# Reading a greasy groove with a charged rim: a minibinder for IFT81

How does a small helical protein hold on to a surface that is oily in the middle and positively charged at the edge? Oily side chains must fill the first region without crowding it, while the second calls for acidic partners or at least no added positive charge. The target is intraflagellar transport protein 81 homolog (IFT81) from Strongyloidea, possibly one domain of it. Every structure and every outcome here is computed; no assay has tested any of them.

Target sequence: MSLDSLNFIIQNLNSPPFNCNTSLIAFDLWSPTTLLQQLSDVISWITQTDNVDVTKETPDETALRLLYYLKILKFNPPTDIDDLEEWRSGLVEGAKRSVYPVLFYIFSNVEILKQRAYLAKYLVKVVPFCF

Parent sequence at the outset, a 70-residue minibinder: SMSKKERQKILQPLIIPAELLIDMAEDKIKALEAKNAKKGSKRIERRIKAVKILKKIFQKILAILEKMYN

Predicted complex (target, then binder):
């Protein structure tokens, strides 16, 4: 990931509502758990859902929840099966290689993703009665 | 005449629900097919057919919207 992309992520994390007050050096030193929690909070923010404490979930629960929302947000994971499994493993471990691309995607598309998440929330409540 | 950006702004709120409805229909079909594999039922088979028809309708709508979007 380029330095410009990292600066963009940090700028957004330092803005409301997150106000992380971090820097390139400080952000690079975040623990995997801290980074995973921040990704979960960003996903909760864009989807307008309650924050979830990732330390109180199993890795399988975290994976299921995050992947559900990433499908709604149209994030495109790696297509190769070996790369996909490594990406999924990295996601629940809080690995930079998996988390940073997701953060960049979300912050690059805030307005459309908010609209998408709002519409998905409405459709999930209404459409099951039609199927 | 309407610019490409203006057209895309109008069409995006229509494209998103169409995509989401296709995804929900796919999920429903998979759930019904799993249920039918455990215990075959003509009622479940009819429901699978109905949801597949709805999915095809949403796909046709999406194709038209995407053509107008681009």

On the target, L119, L123, V124, V127 and the loop residue F131 supply the oily surface, and K71, K74 and R116 supply the positive charge. The opening parent has no confidently predicted placement on the target, so its contacts cannot be read. Each variant is compared with the parent sequence current at that point.

## 1. I16V

Is the I16V variant, in the binder's helix 1, worth pursuing for predicted binding?

Result: No, it is predicted to bind worse, and the parent sequence stays. Valine is slightly smaller than isoleucine and just as oily, so lost bulk may matter. With neither version confidently placed, no contact can confirm that.

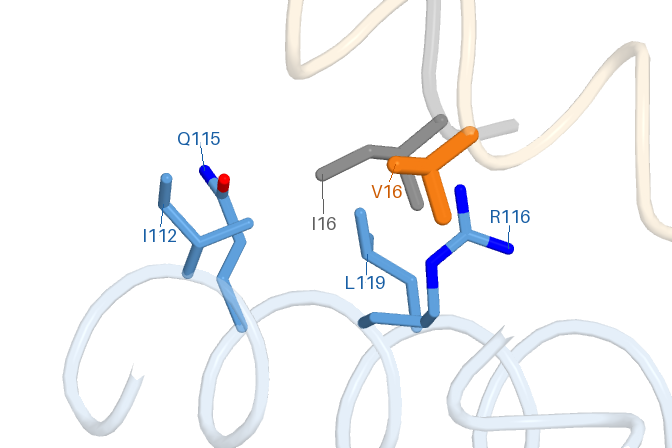
Close-up of I16V, old side chain gray and new one orange, with target residues I112, Q115, R116 and L119 in blue. Dashes in these pictures mark polar contacts in a single prediction; only those that persist from model to model count as bonds in the text.

## 2. E19Q, D23N, D27Q

Is the variant with E19Q, D23N and D27Q, all in helix 1, predicted to be the better binder here?

Result: No, it is predicted worse, and the parent sequence stays. The three substitutions together remove three negative charges from a binder facing a partly basic surface, which is a plausible cost. Neither version has a reliable placement, and the trial cannot say which substitution matters.

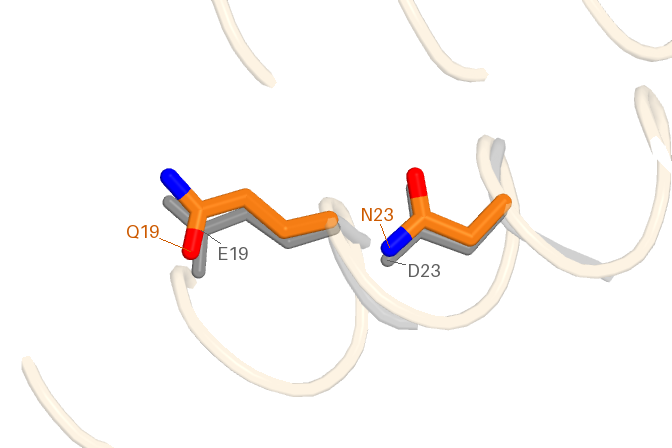
Close-up of E19Q and D23N, with the old binder laid onto the new pose and no target residue close enough to be drawn.

## 3. P17I, L21I, V51L

Categorise P17I and L21I in helix 1, combined with V51L in helix 2, by predicted effect: affinity-enhancing, affinity-reducing, or affinity-neutral.

Result: Affinity-enhancing, by a large predicted margin. All three substitutions carry forward. The binder now has a readable placement: I17 packs against the target's L119 and L123, I21 lightly contacts L123, and L51 has no lasting target contact. Proline fits poorly within a helix, so its replacement by an oily residue may help, but the three changes arrive together and none can claim the gain alone.

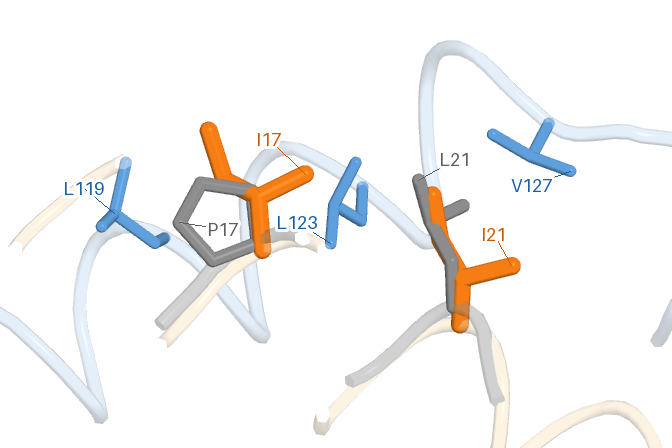
Close-up of P17I and L21I with target residues L119, L123 and V127.

## 4. F58L

Would you be so kind as to tell me whether the F58L variant, changed in helix 2, is predicted to bind the target more tightly or more loosely than the parent sequence does?

Result: Much more tightly, according to the prediction, and F58L carries forward. Yet neither F58 nor L58 makes a steady contact with the target. The new contact is elsewhere, where the binder's K28 reaches the target's F131. The benefit is therefore probably indirect, perhaps through the binder's own packing, though the contacts do not establish how.

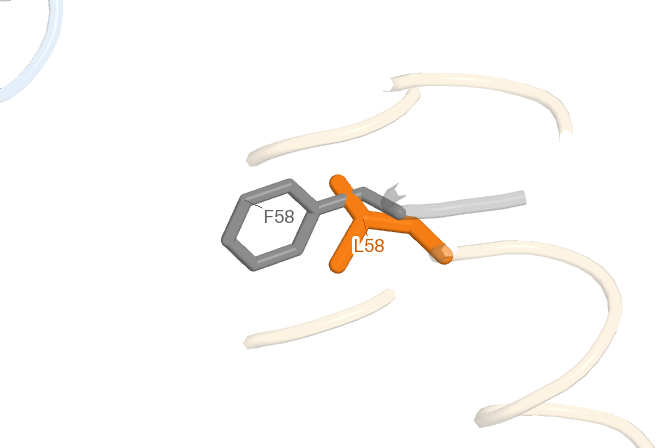
Close-up of F58L, with no target residue close enough to be drawn.

## 5. M24W

Is M24W, in helix 1, expected to increase the affinity of the binder for the target?

Result: No; a large decrease is expected, so M24 stays. In the parent, M24 packs against the target's L123, V124 and V127. W24 keeps V127 and adds F131 but loses the other two, while the binder's A25, K28 and L51 all lose F131. Tryptophan is much bulkier and more rigid than methionine, so it probably crowds its neighbours out.

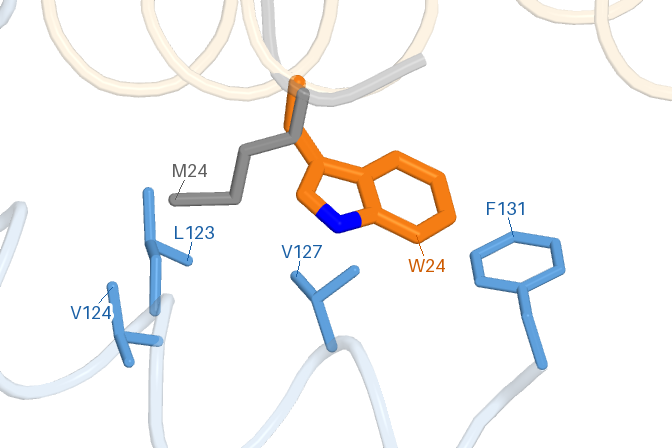
Close-up of M24W with target residues L123, V124, V127 and F131.

## 6. I21V

Is the I21V variant, in helix 1, worth pursuing for predicted binding?

Result: Not for binding; the prediction is essentially unchanged, and I21 stays. I21 lightly contacts the target's L123, V127 and F131. V21 packs more firmly on L123 and V127 but no longer reaches F131. Both side chains are oily and similar in size, which probably explains the near tie.

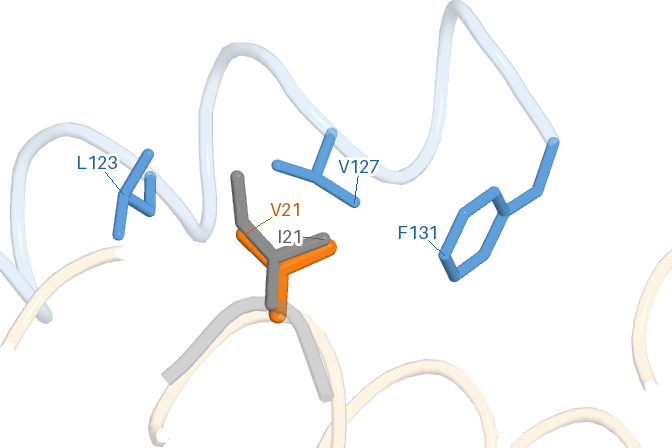
Close-up of I21V with target residues L123, V127 and F131.

## 7. I16Y, E19D, I21S

Is the variant with I16Y, E19D and I21S, all in helix 1, predicted to be the better binder here?

Result: No, it is predicted far worse, and the parent sequence stays. In the parent, I16 packs on the target's Q115, R116 and L119, E19 forms salt bridges with K74 and R116, and I21 lightly touches L123, V127 and F131. The variant has no reliable placement, so its contacts are unknown. Polar serine is a poor match for an oily surface, but the blame cannot be divided among the three.

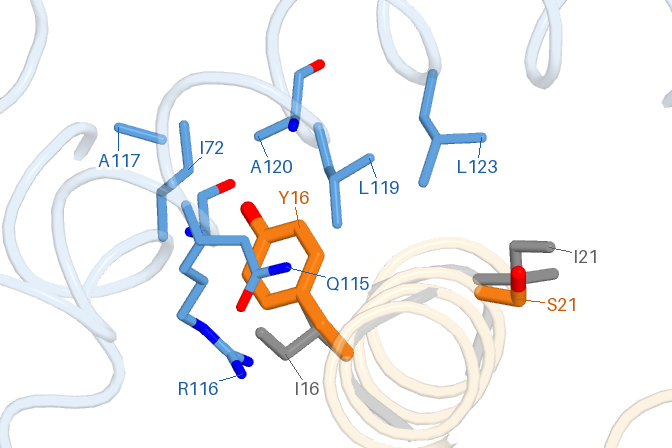
Close-up of I16Y and I21S, with the variant laid onto the earlier design's pose and target residues including Q115, R116, L119 and L123.

## 8. I16K, I17D, K28M

Categorise the helix 1 combination I16K, I17D and K28M by predicted effect: affinity-enhancing, affinity-reducing, or affinity-neutral.

Result: Affinity-reducing, and strongly so in the prediction; the parent sequence stays. The parent's I16 packs beside the target's R116, I17 covers L119 and L123, and K28 lies against F131. The confident placement disappears in the variant. Two oily residues become charged, one of them a lysine near an arginine, which likely hurts. What K28M contributes remains hidden.

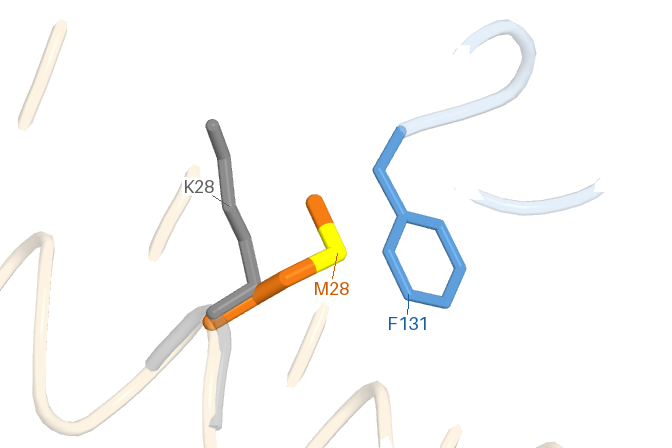
Close-up of K28M, with the variant laid onto the earlier design's pose and target residue F131.

## 9. I17L, E19Q, L20F

Would you be so kind as to tell me whether the variant with I17L, E19Q and L20F, all in helix 1, is predicted to bind more tightly or more loosely than the parent sequence?

Result: Much more loosely, unfortunately, by prediction; nothing carries forward. In the parent, I17 packs on the target's L119 and L123, E19 bridges K74 and R116, and L20 packs on L119, A120 and L123. The variant has no dependable placement. Glutamine is neutral and cannot keep E19's salt bridges, a likely cost, though the other two changes may contribute.

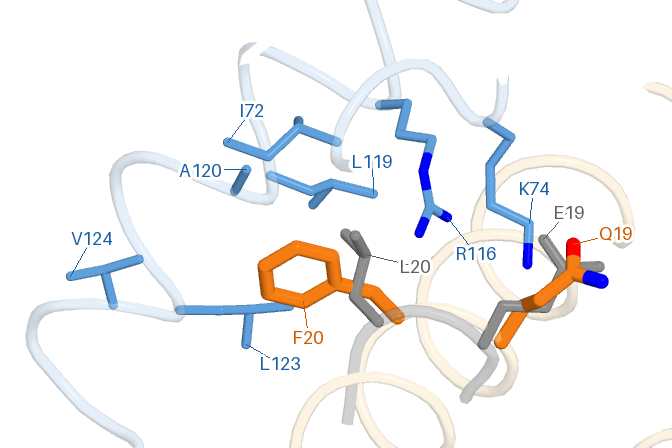
Close-up of L20F and E19Q with target residues including K74, R116, L119, A120 and L123.

## 10. I21M, D23N, L51I

Is the combination of I21M and D23N in helix 1 with L51I in helix 2 expected to increase the affinity of the binder for the target?

Result: No; no real change is expected, and the parent sequence stays. M21 still lightly touches the target's L123 and F131 but loses V127. D23 gives up its salt bridge with R116, while N23 packs on K71 instead. I51 touches F131 more weakly than L51 does, and the binder's L20 gains I72. The oily positions stay oily, and the small gains and losses may offset one another.

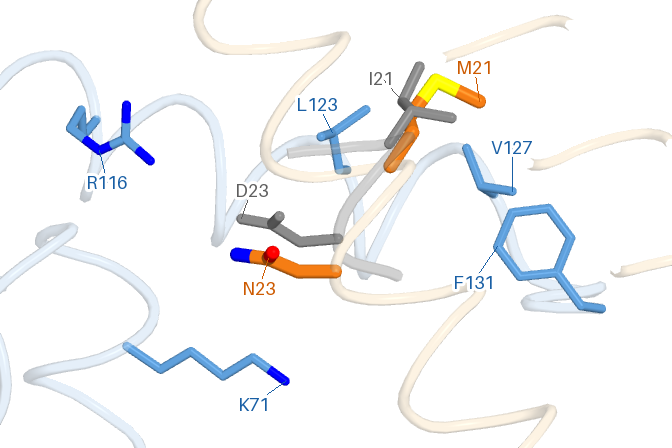
Close-up of I21M and D23N with target residues K71, R116, L123, V127 and F131.

## 11. I16L, L20I, L51E

Is the variant with I16L and L20I in helix 1 and L51E in helix 2 worth pursuing for predicted binding?

Result: No, it is predicted to bind far worse, and the parent sequence stays. The parent's I16 packs on the target's Q115, R116 and L119, L20 on L119, A120 and L123, and L51 on F131. No confident placement survives. Putting a charged glutamate where leucine meets an aromatic ring is the most drastic chemical change, but the trial does not isolate it.

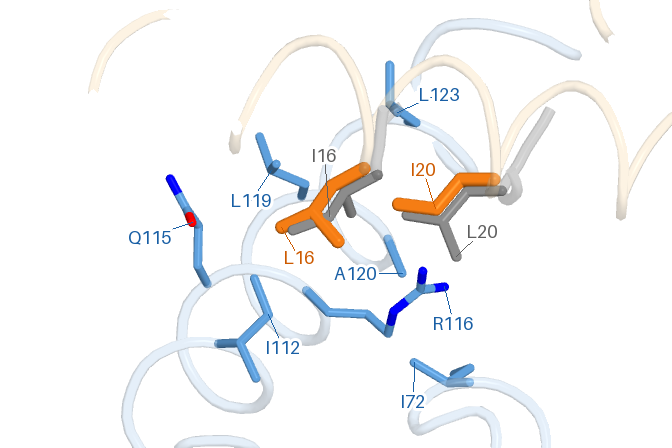
Close-up of L20I and I16L with target residues including Q115, R116, L119, A120 and L123.

## 12. L20A, R47K, L51Y

Is the variant with L20A in helix 1 and R47K and L51Y in helix 2 predicted to be the better binder here?

Result: No, it is predicted far worse, and the parent sequence stays. L20 normally packs on the target's L119, A120 and L123, R47 hydrogen-bonds to the backbone of F131, and L51 packs on F131. The variant's placement is unreliable. Alanine is much smaller than leucine and probably leaves oily surface uncovered, but R47K and L51Y could share the loss.

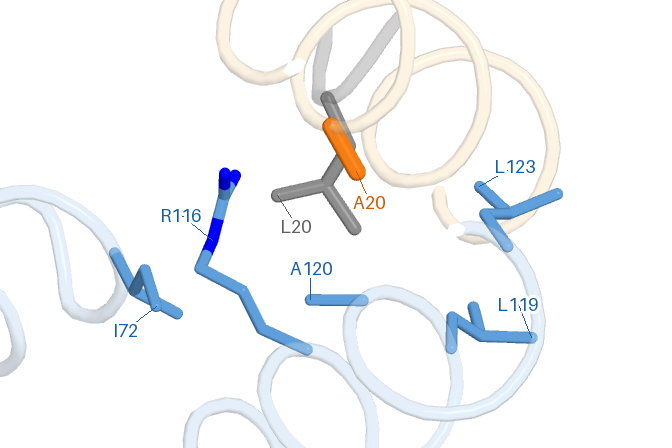
Close-up of L20A with target residues I72, R116, L119, A120 and L123.

## 13. M24F

Categorise M24F, in helix 1, by predicted effect: affinity-enhancing, affinity-reducing, or affinity-neutral.

Result: Affinity-reducing in the prediction, so M24 stays. F24 packs on the same target residues as M24: L123, V124 and V127. The contacts therefore do not explain the loss. One possibility is that a rigid aromatic ring fits here less easily than methionine's flexible chain.

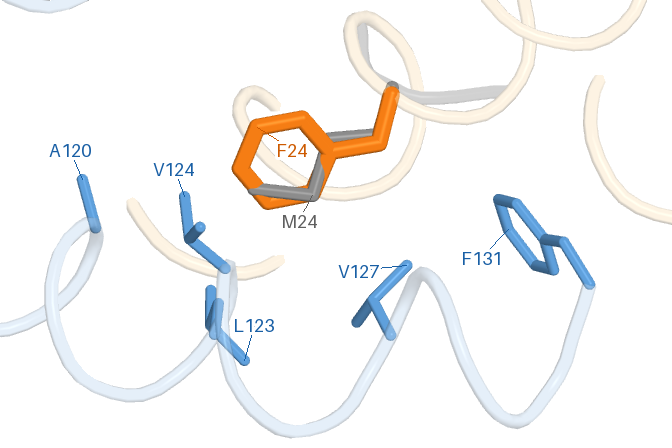
Close-up of M24F with target residues A120, L123, V124, V127 and F131.

## 14. I16V, I21F, D27S

Would you be so kind as to tell me whether the variant with I16V, I21F and D27S, all in helix 1, is predicted to bind more tightly or more loosely than the parent sequence?

Result: Much more loosely, by prediction, and the parent sequence stays. In the parent, I16 packs on the target's Q115, R116 and L119, I21 lightly touches L123, V127 and F131, and D27 forms a salt bridge with K71. The variant has no trustworthy placement. Serine carries no charge to pair with K71, which may contribute, but the three effects remain tangled.

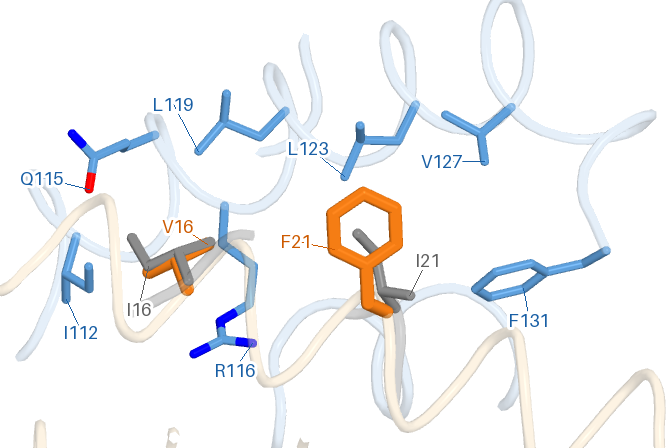
Close-up of I16V and I21F with target residues including Q115, R116, L119, L123, V127 and F131.

## 15. R47A

Is R47A, in helix 2, expected to increase the affinity of the binder for the target?

Result: No; a decrease is expected, and R47 stays. The R47 side chain hydrogen-bonds to the backbone of the target's F131. A47 makes no steady contact, and the binder's A25 and K28 lose F131 as well. Alanine's short, nonpolar side chain cannot replace that hydrogen bond, the likeliest reason for the loss.

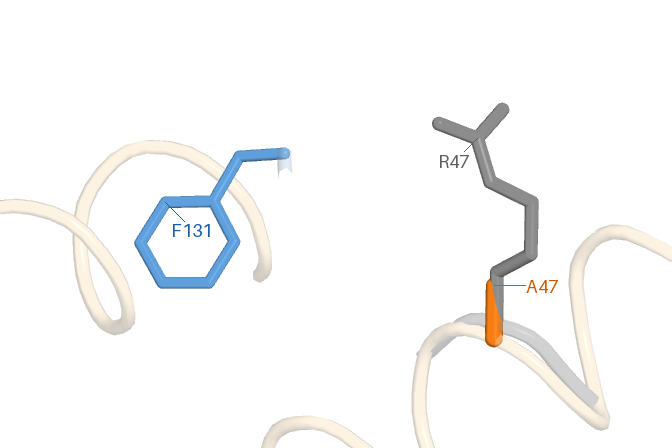
Close-up of R47A with target residue F131.

## 16. I21R

Is the I21R variant, in helix 1, worth pursuing for predicted binding?

Result: No, it is predicted to bind far worse, and I21 stays. R21 still lightly touches the target's L123 and F131, but V127 is lost, and so is the binder's A25 contact with F131. A long, positively charged side chain probably suits this oily patch badly.

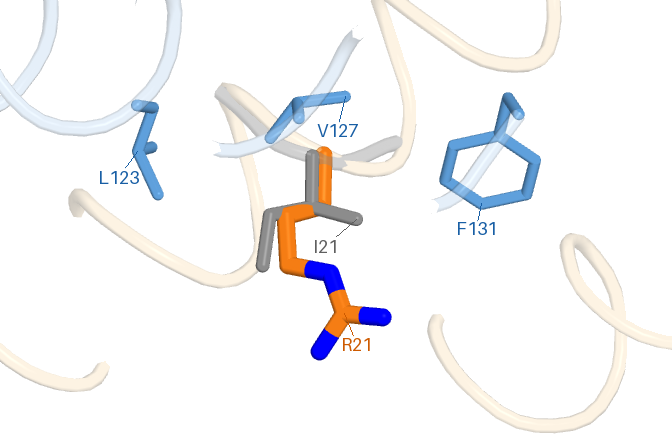
Close-up of I21R with target residues L123, V127 and F131.

## The best design overall

The best predicted design is the parent sequence reached with F58L. It differs from the opening one by P17I, L21I, V51L and F58L, and is predicted to bind far better, with a confident interface.

Final sequence: SMSKKERQKILQPLIIIAELIIDMAEDKIKALEAKNAKKGSKRIERRIKALKILKKILQKILAILEKMYN

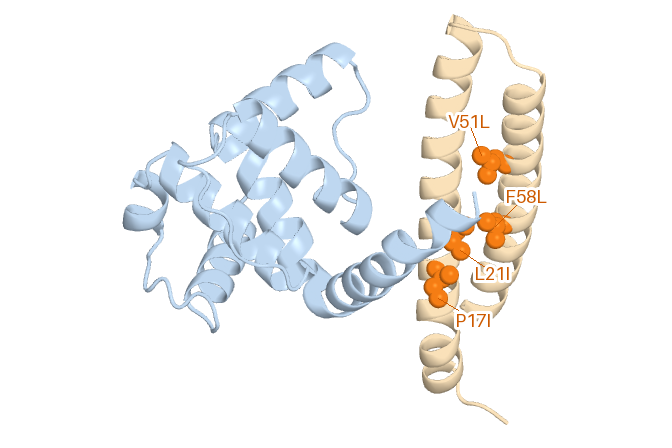
The whole final complex, target pale blue and binder pale orange, with the side chains that differ from the start shown as orange spheres.

## What this target wants from a binder

The predictions favor an oily stripe along helix 1. I16, I17 and L20 cover the target's L119 and its surroundings, and Q12 adds a contact with I112. I16 is best left alone: even valine is predicted worse, though that test predates a confident placement. Changes at I17 and L20 fail only in combinations, so their individual importance is likely but unproven.

Position 21 asks for a modest oily side chain. Valine is predicted to match isoleucine, methionine is tolerated in a combination, and arginine is strongly disfavored. Position 24 favors flexible methionine over either aromatic replacement tested.

Around the rim, E19, D23 and D27 offer negative charge to K74, R116 and K71. Keeping E19 and D27 is sensible, though neither is tested alone; D23 looks more negotiable, since D23N appears in a combination predicted to be neutral.

At F131, the predictions favor keeping R47 for its hydrogen bond, with A25, K28, L51 and L54 packed around the ring. L51 tolerates isoleucine in that same neutral combination. The main things to avoid are charge in the oily stripe, bulky aromatics at position 24, and the loss of R47. Finally, F58L is a reminder that a residue without steady target contact can still matter greatly to the prediction.